Antibody variants against a YlxR family protein

A histidine sat on a helix of our target, a YlxR family protein, with two glutamates to one side and a lysine to the other. The binder facing it was an antibody Fv. Structures and outcomes were computed, not measured, with binding changes reflecting how a prediction model judged each interface.

The target sequence: MRNNKIPMRSCVGCREKKEKKDLLRIVRTPDMEIKIDPKGKAPGRGAYLCKKEECLHKAIKNKNLSRALEMELSDDLIVELNNQVLKHE

The starting design: VH: EVQLVQSGAEVKKPGSSVKVSCKASGYTFTTHDISWVRQAPGQGLEWMGEIDPSDGNAYYAQKFQGRVTITADESTSTAYMELSSLRSEDTAVYYCARDGYIMVKALYWGQGTLVTVSS VL: NFMLTQPHSVSESPGKTVTISCTRSSGKTSNNVVQWYQQRPGSAPTTVIYRNNERLSGVPDRFSGSIDSSSNSASLTISGLKTEDEADYYCQSYQLSIPPAVFGGGTKLTVL

This is the structural model for those sequences.
């Protein structure tokens, strides 16, 4: 039996590969807006993040998330990301 | 349980340098930034800079750019702040503090190190 | 580039409530992230409030923090004042993605 490939993505915070379902997706939509995409279905350029405060901290401070999305993050988005991460930790 | 223990008081002459140490315990040293704050006698708190011990990247307040160097030694869980070209107005208590994560600055403070600059 | 203004001193009687303000000279939207520190005479500062309104473990619940976006200010409120609350109090504000942080000038609280 074959056909089971678990989708893997790298966390922009810690750079480790994790199962896509365990990561928070942030997307730059075709309209050039950045949104949190909890279902993973939104069209656009995606970046992935562990649901951990430490990973969010590195991704923001080192500019990894803004670089992956090729757009600066608003402070409102950073607050929302932190809230979503805190709910899971 | 988090503790930051700083080196002892120092008396320095103008033009010299001082290096203050800050030994951290009670957590994994590389998981949180260490910041440095000073307080001149009778004055308020002044942020000097910070370091990420996991990669050694440091950031400095513009006022101190060129005179301050902040470093970290993971093997000893110790951060250092070195201030050069000392003047009498650098007389202050120097504090290290452990930050939280992205929305959180200083949470735990060292006891402070008095640096006196006089001839 | 902004400054934080605090009153130089405030005083109030034991058992009463005091509020210490912290006003930002220029502001961005909803990104006023504020921390509060207590410093007793001869001691290092201790963190009281972080992330605008969260108390550090061990801080009594009579300490609370709040934000007022309309006046671009933050407040530390201490209810049920005790003589041990007599200290200097500093606010600090910062942008979320940039390390530089700004302290207010400090407020001396006297408990009469």
């Amino acid at each position: 039996m074959r056909n089971n490939k678990i989708p893997m993505r790298s966390c922009v915070g810690c750079r480790e590969k994790k199962e896509k379902k365990d990561l928070l997706r942030i997307v730059r939509t075709p309209d050039m807006e950045i949104k949190i995409d909890p279902k993973g279905k939104a069209p656009g350029r995606g970046a992935y993040l562990c649901k951990k405060e430490e990973c969010l901290h590195k991704a923001i401070k080192n500019k990894n998330l803004s670089r992956a999305l090729e757009m600066e993050l608003s402070d409102d988005l950073i607050v929302e990301l932190n809230n979503q991460v805190l709910k899971h930790e | 349980e988090v503790q930051l223990v700083q080196s002892g008081a120092e008396v320095k002459k103008p033009g010299s340098s001082v290096k203050v140490s800050c030994k951290a315990s009670g957590y994994t040293f590389t998981t949180h930034d260490i910041s440095w704050v000073r307080q001149a006698p009778g004055q308020g708190l002044e942020w000097m800079g910070e370091i990420d011990p996991s990669d050694g990247n440091a950031y400095y307040a513009q006022k101190f750019q060129g005179r301050v160097t902040i470093t970290a030694d993971e093997s000893t869980s110790t951060a250092y702040m070195e201030l050069s070209s000392l003047r009498s107005e650098d007389t202050a208590v120097y504090y290290c503090a452990r930050d939280g994560y992205i929305m959180v600055k200083a949470l735990y403070w060292g006891q402070g190190t008095l640096v006196t600059v006089s001839s | 580039n902004f400054m934080l203004t605090q009153p130089h001193s405030v005083s109030e009687s034991p058992g009463k409530t005091v509020t210490i303000s912290c006003t930002r000279s220029s502001g961005k939207t909803s990104n006023n992230v504020v921390q509060w520190y207590q410093q007793r005479p001869g001691s290092a500062p201790t963190t009281v409030i972080y992330r605008n309104n969260e108390r550090l473990s061990g801080v009594p619940d009579r300490f609370s923090g709040s934000i007022d976006s309309s006046s671009n200010s933050a407040s530390l409120t201490i209810s049920g004042l005790k003589t041990e609350d007599e200290a200097d109090y500093y606010c600090q504000s910062y942008q979320l993605s940039i390390p530089p942080a700004v302290f207010g000038g400090g407020t001396k609280l006297t408990v009469l």

Numbering ran sequentially along each chain, not by an antibody scheme. That histidine was target H57. In CDR-H3, heavy-chain Y101 lay against it and target E53 and E54. Heavy-chain I102 touched target L56, H57 and I60 and hydrogen-bonded to H57 through its backbone, while heavy-chain M103 covered target V79 and N82. Salt bridges joined heavy-chain D33 to target K61 and light-chain R51 to target E53, and light-chain L96 rested on target D75 and I78.

The first candidate, light-chain T29N, S30R and R51V, ranked lower than the start. The two CDR-L1 positions made no lasting contact before or after. In CDR-L2, the uncharged valine lost the salt bridge to target E53, the likeliest cost.

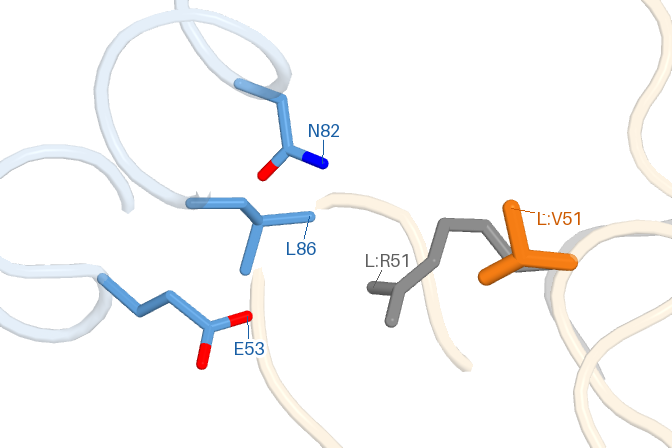
Light-chain R51V near target E53, N82 and L86, with the old side chain gray, the new one orange and target residues blue. Here and below, any dashes link polar atoms that lie close in one sampled model; the discussion ignores those that don't recur across predictions.

Heavy-chain D55S with light-chain R51E and P99L was predicted to weaken binding greatly. D55 had only grazed target N62, and P99 had no steady partner. The model could not place this variant reliably, but a glutamate facing target E53 plausibly turned attraction into repulsion.

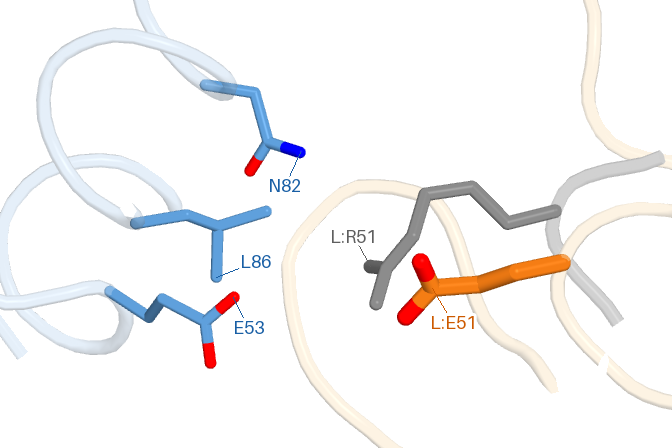
Light-chain R51E near target E53, N82 and L86.

Heavy-chain Y101K with light-chain L96D and S97A ranked far lower. Its binding position was uncertain. The ring against target H57 was gone, and an acid replaced the leucine beside target D75 and I78, so either may have hurt. S97 had merely brushed D75.

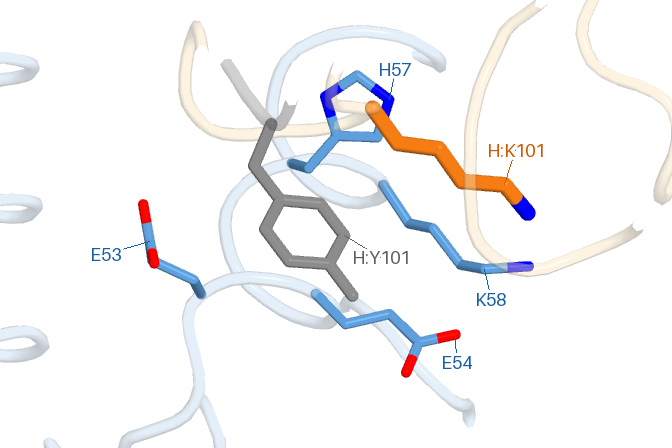
Heavy-chain Y101K, overlaid on the earlier pose, with target E53, E54, H57 and K58.

Combining heavy-chain E50D with light-chain N31K and R51Y was computed to be strongly unfavorable. E50 and N31 had only skimmed target K61 and D75, respectively. No dependable complex emerged, though tyrosine lacked the charge that had paired with target E53.

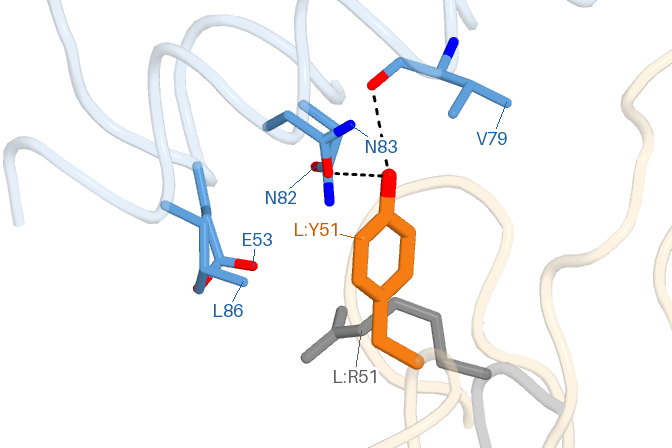
Light-chain R51Y with target E53, V79, N82, N83 and L86.

Heavy-chain E50Q and I102S were expected to hurt badly. The geometry was unresolved. Since E50 had scarcely reached target K61, suspicion fell on serine, small and polar where isoleucine had covered the hydrophobic target L56 and I60.

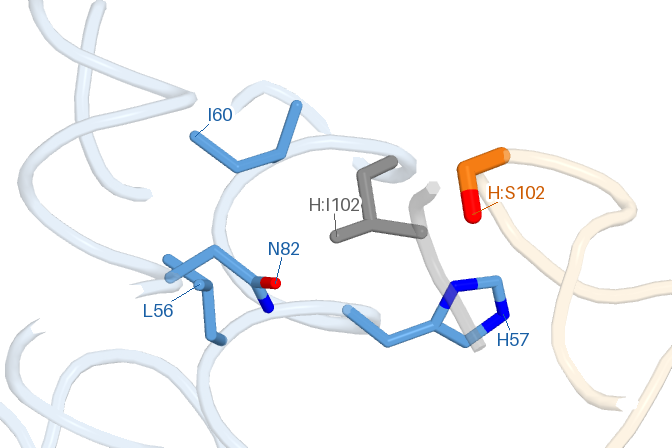
Heavy-chain I102S, overlaid on the earlier pose, with target L56, H57, I60 and N82.

Heavy-chain T31F with light-chain S97T ranked lower. The original residues lay at the fringe, by target E54 and D75, respectively. Both replacements added bulk, but without a trustworthy pose the contacts offered no explanation.

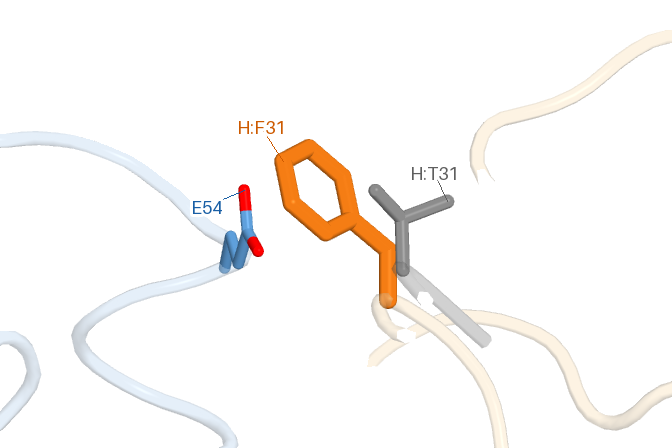
Heavy-chain T31F, overlaid on the earlier pose, beside target E54.

Next came heavy-chain Y101D with light-chain S30A and V34R, predicted to impair binding severely. Neither light-chain residue had held the target, and the new arrangement was uncertain. Aspartate replaced a broad ring with a negative charge beside target E53 and E54, probably a poor match.

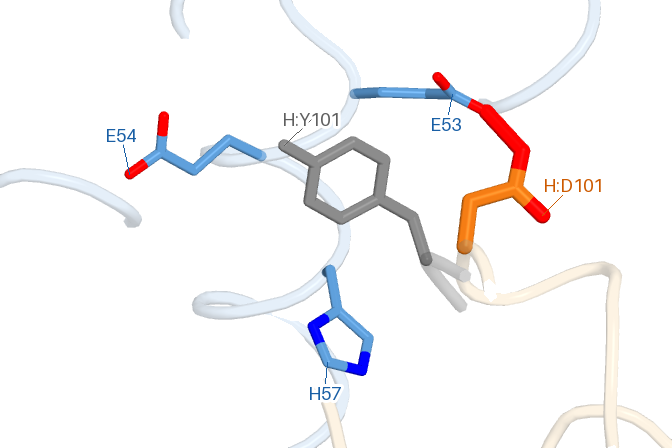
Heavy-chain Y101D with target E53, E54 and H57.

Heavy-chain D55T, Y101T and I102N together ranked far lower. D55 had been peripheral, but the other mutations put short polar groups where large side chains had flanked target H57. The model found no convincing placement, perhaps because so much contact surface had gone.

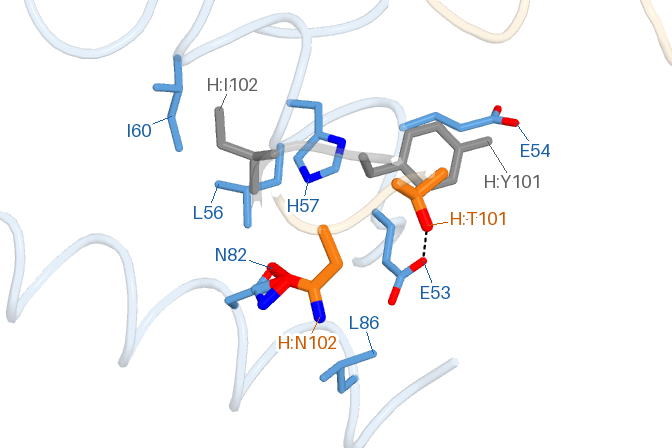
Heavy-chain I102N and Y101T with target residues including E53, E54, L56, H57 and I60.

Heavy-chain I102T with light-chain S30H and L96R left predicted binding about the same. Threonine only brushed target L56, H57, I78 and N82, and the histidine just reached target V79. The arginine kept leucine's contact with target I78, formed a salt bridge with D75 and hydrogen-bonded to the backbone of L73. Those gains may have offset the looser CDR-H3 packing. The start remained the best design so far.

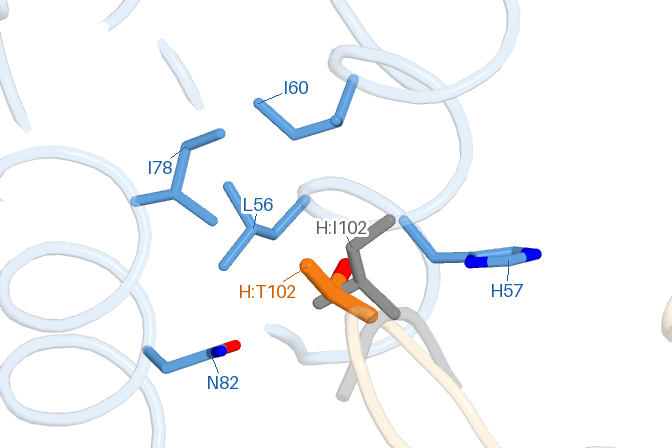
Heavy-chain I102T with target L56, H57, I60, I78 and N82.

Heavy-chain E50L and I102A with light-chain N31D were computed to be highly unfavorable. No reliable pose resulted. Alanine presumably covered less of target L56 and I60, while the other mutations removed an acid near target K61 and added one near target D75.

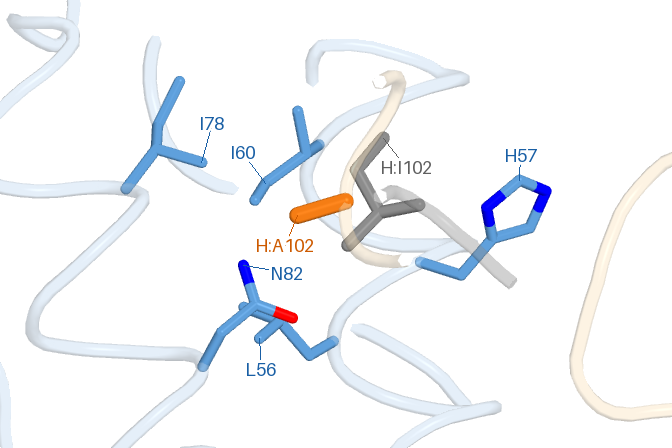
Heavy-chain I102A with target L56, H57, I60, I78 and N82.

A candidate carrying heavy-chain D55L and Y101R with light-chain R51Q ranked far lower. Arginine might have seemed suited to target E53 and E54, but the tyrosine ring and the existing salt bridge partner of E53 were removed together. With the complex unresolved, that explanation stayed tentative.

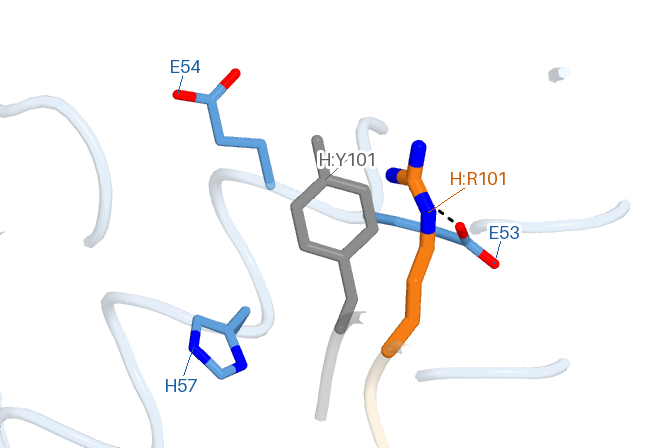
Heavy-chain Y101R with target E53, E54 and H57.

Light-chain P99R and P100I were predicted to strengthen binding. Neither CDR-L3 position steadily touched the target before or after, yet light-chain L96 and S97 gained backbone hydrogen bonds to target D75. Proline restricts the backbone, so replacing the pair may have let the loop settle against that aspartate. Both mutations were carried forward in the new best design so far.

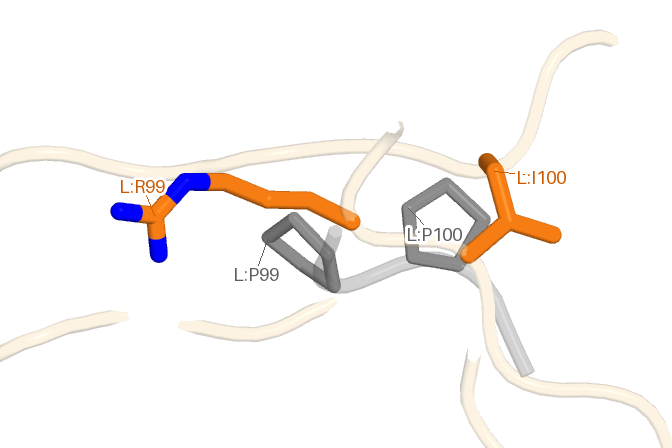
Light-chain P99R and P100I, with the old binder overlaid on the new pose and no target residue close enough to draw.

Against that design, heavy-chain Y101L with light-chain R51L was expected to hurt greatly. Y101 had lain along target E53, E54 and H57, and R51 had paired with E53 while touching target L86. The placement became doubtful, possibly because leucine supplied neither a flat ring nor a charge.

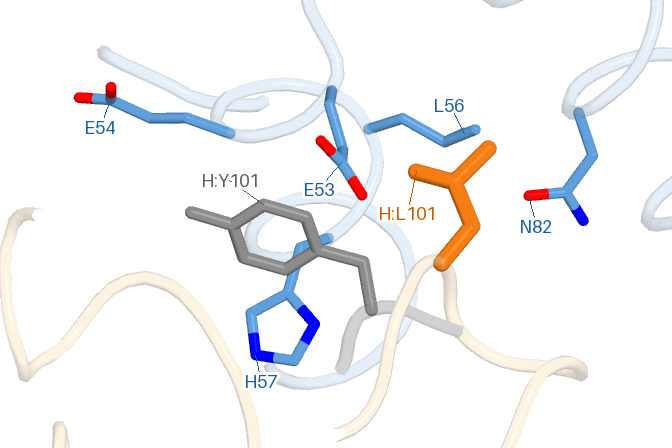
Heavy-chain Y101L with target E53, E54, L56, H57 and N82.

Heavy-chain Y101H and I102M with light-chain S97H ranked far lower. Both heavy-chain replacements kept their predecessors' contacts, and methionine also reached target E53. Light-chain H97 still hydrogen-bonded to target D75, but the backbone bonds from light-chain positions 96 and 97 disappeared. That loss may have outweighed new contacts from light-chain L96 to target I60 and from light-chain R99 to the backbone of target K61, although the contacts hardly explained so large a drop.

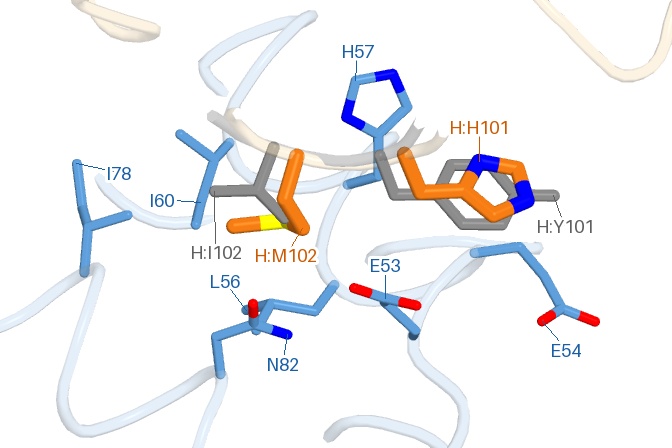
Heavy-chain I102M and Y101H with target residues including E53, E54, L56, H57 and N82.

Heavy-chain Y101R with light-chain L96Q was predicted to weaken binding sharply. Arginine touched the same residues as tyrosine, but neighboring heavy-chain I102 lost its backbone bond to target H57 while gaining contact with I60. Glutamine stayed on target I78 without the backbone bond to D75. Keeping the same neighbors apparently did not preserve the finer geometry.

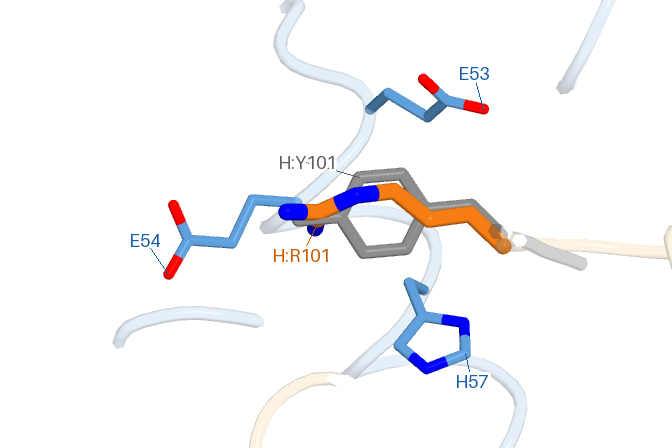
Heavy-chain Y101R beside target E53, E54 and H57.

Heavy-chain G100K with light-chain Q95S and I98V ranked far lower. G100 had grazed target H57, Q95 had grazed target D75, and I98 had no stable contact. That explained little, and the new pose was uncertain, though CDR-H3 may have needed glycine's small size or flexibility.

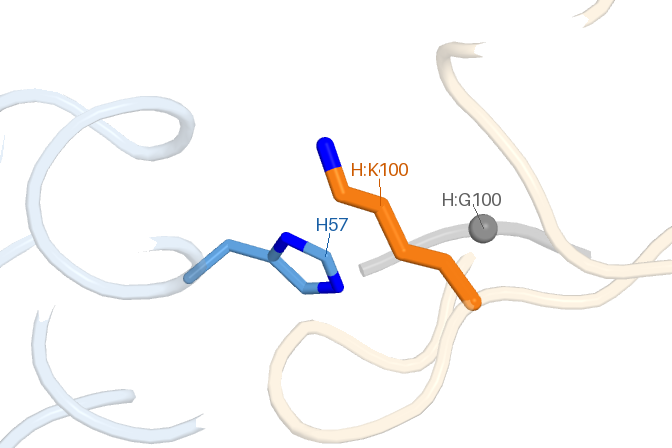
Heavy-chain G100K beside target H57.

Light-chain T29I, S30G and V33Y were predicted to improve binding. Position 29 still made no steady contact, and position 30 traded a faint touch on target D76 for one on V79. Where valine had found no partner, tyrosine lay against target V79, N82 and N83 and hydrogen-bonded to both asparagines. Its reach and hydroxyl probably suited this partly polar helix face, though it was not introduced alone. Heavy-chain I102 gained contact with target I78, and light-chain N32 gained a hydrogen bond to target D75 as light-chain S97 lost its side-chain bond there. All three mutations joined the best design so far.

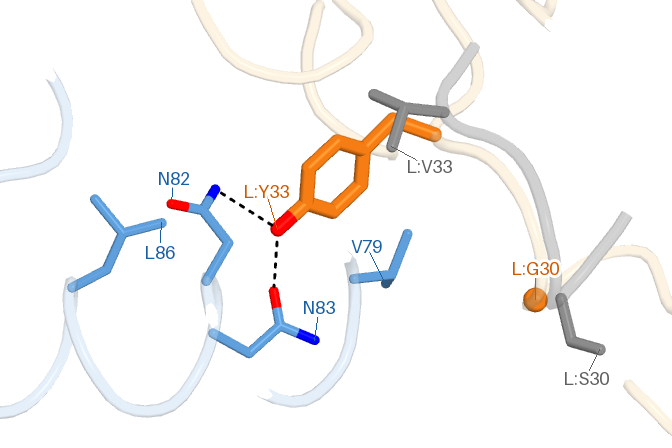
Light-chain V33Y and S30G with target V79, N82, N83 and L86.

Heavy-chain I102S with light-chain Y33N and L96N was computed to be very unfavorable. Small polar residues replaced those covering target L56, H57, I78, V79, N82 and N83. The model could no longer settle on a complex, plausibly because both chains lost packing at once.

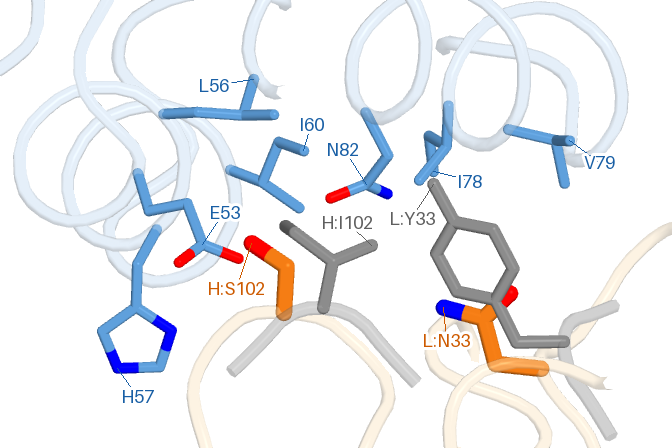
Heavy-chain I102S and light-chain Y33N with target residues including L56, H57, I78, V79 and N82.

The best design overall carried light-chain T29I, S30G, V33Y, P99R and P100I. It ranked far higher than the start, with a confidently predicted interface.

Its sequence: VH: EVQLVQSGAEVKKPGSSVKVSCKASGYTFTTHDISWVRQAPGQGLEWMGEIDPSDGNAYYAQKFQGRVTITADESTSTAYMELSSLRSEDTAVYYCARDGYIMVKALYWGQGTLVTVSS VL: NFMLTQPHSVSESPGKTVTISCTRSSGKIGNNYVQWYQQRPGSAPTTVIYRNNERLSGVPDRFSGSIDSSSNSASLTISGLKTEDEADYYCQSYQLSIRIAVFGGGTKLTVL

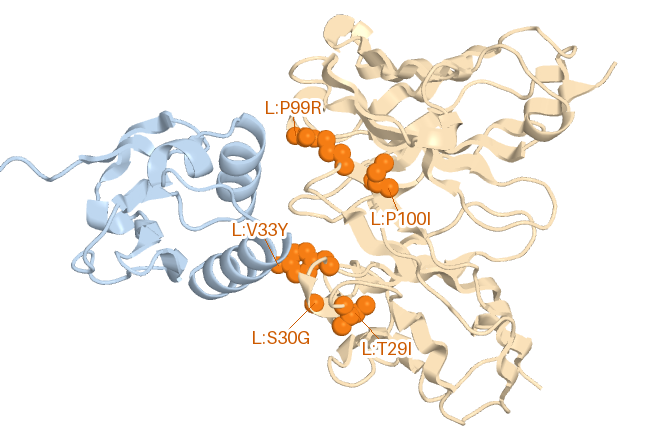
The final complex, with the target pale blue, the binder pale orange and side chains differing from the start as orange spheres.

The predictions favored a CDR-H3 fitted around target H57, with tyrosine at heavy-chain 101, isoleucine at 102 against target L56 and I78, and the unchanged M103 over target I78 and V79. They favored complementary charges nearby: light-chain R51 for target E53, and heavy-chain D33 and D52 for target K61. On the other helix, they favored light-chain Y33 against target V79, N82 and N83, light-chain L96 on target I78, and a CDR-L3 backbone able to hydrogen-bond to target D75.

Because mutations always came in groups, the cautions were inferences. The predictions argued against replacing heavy-chain Y101 or G100, removing the positive charge at light-chain 51, or placing acids opposite target E53 and D75. They also disfavored small or polar residues at heavy-chain 102, where only threonine broke even, in a candidate that also had a new salt bridge to target D75.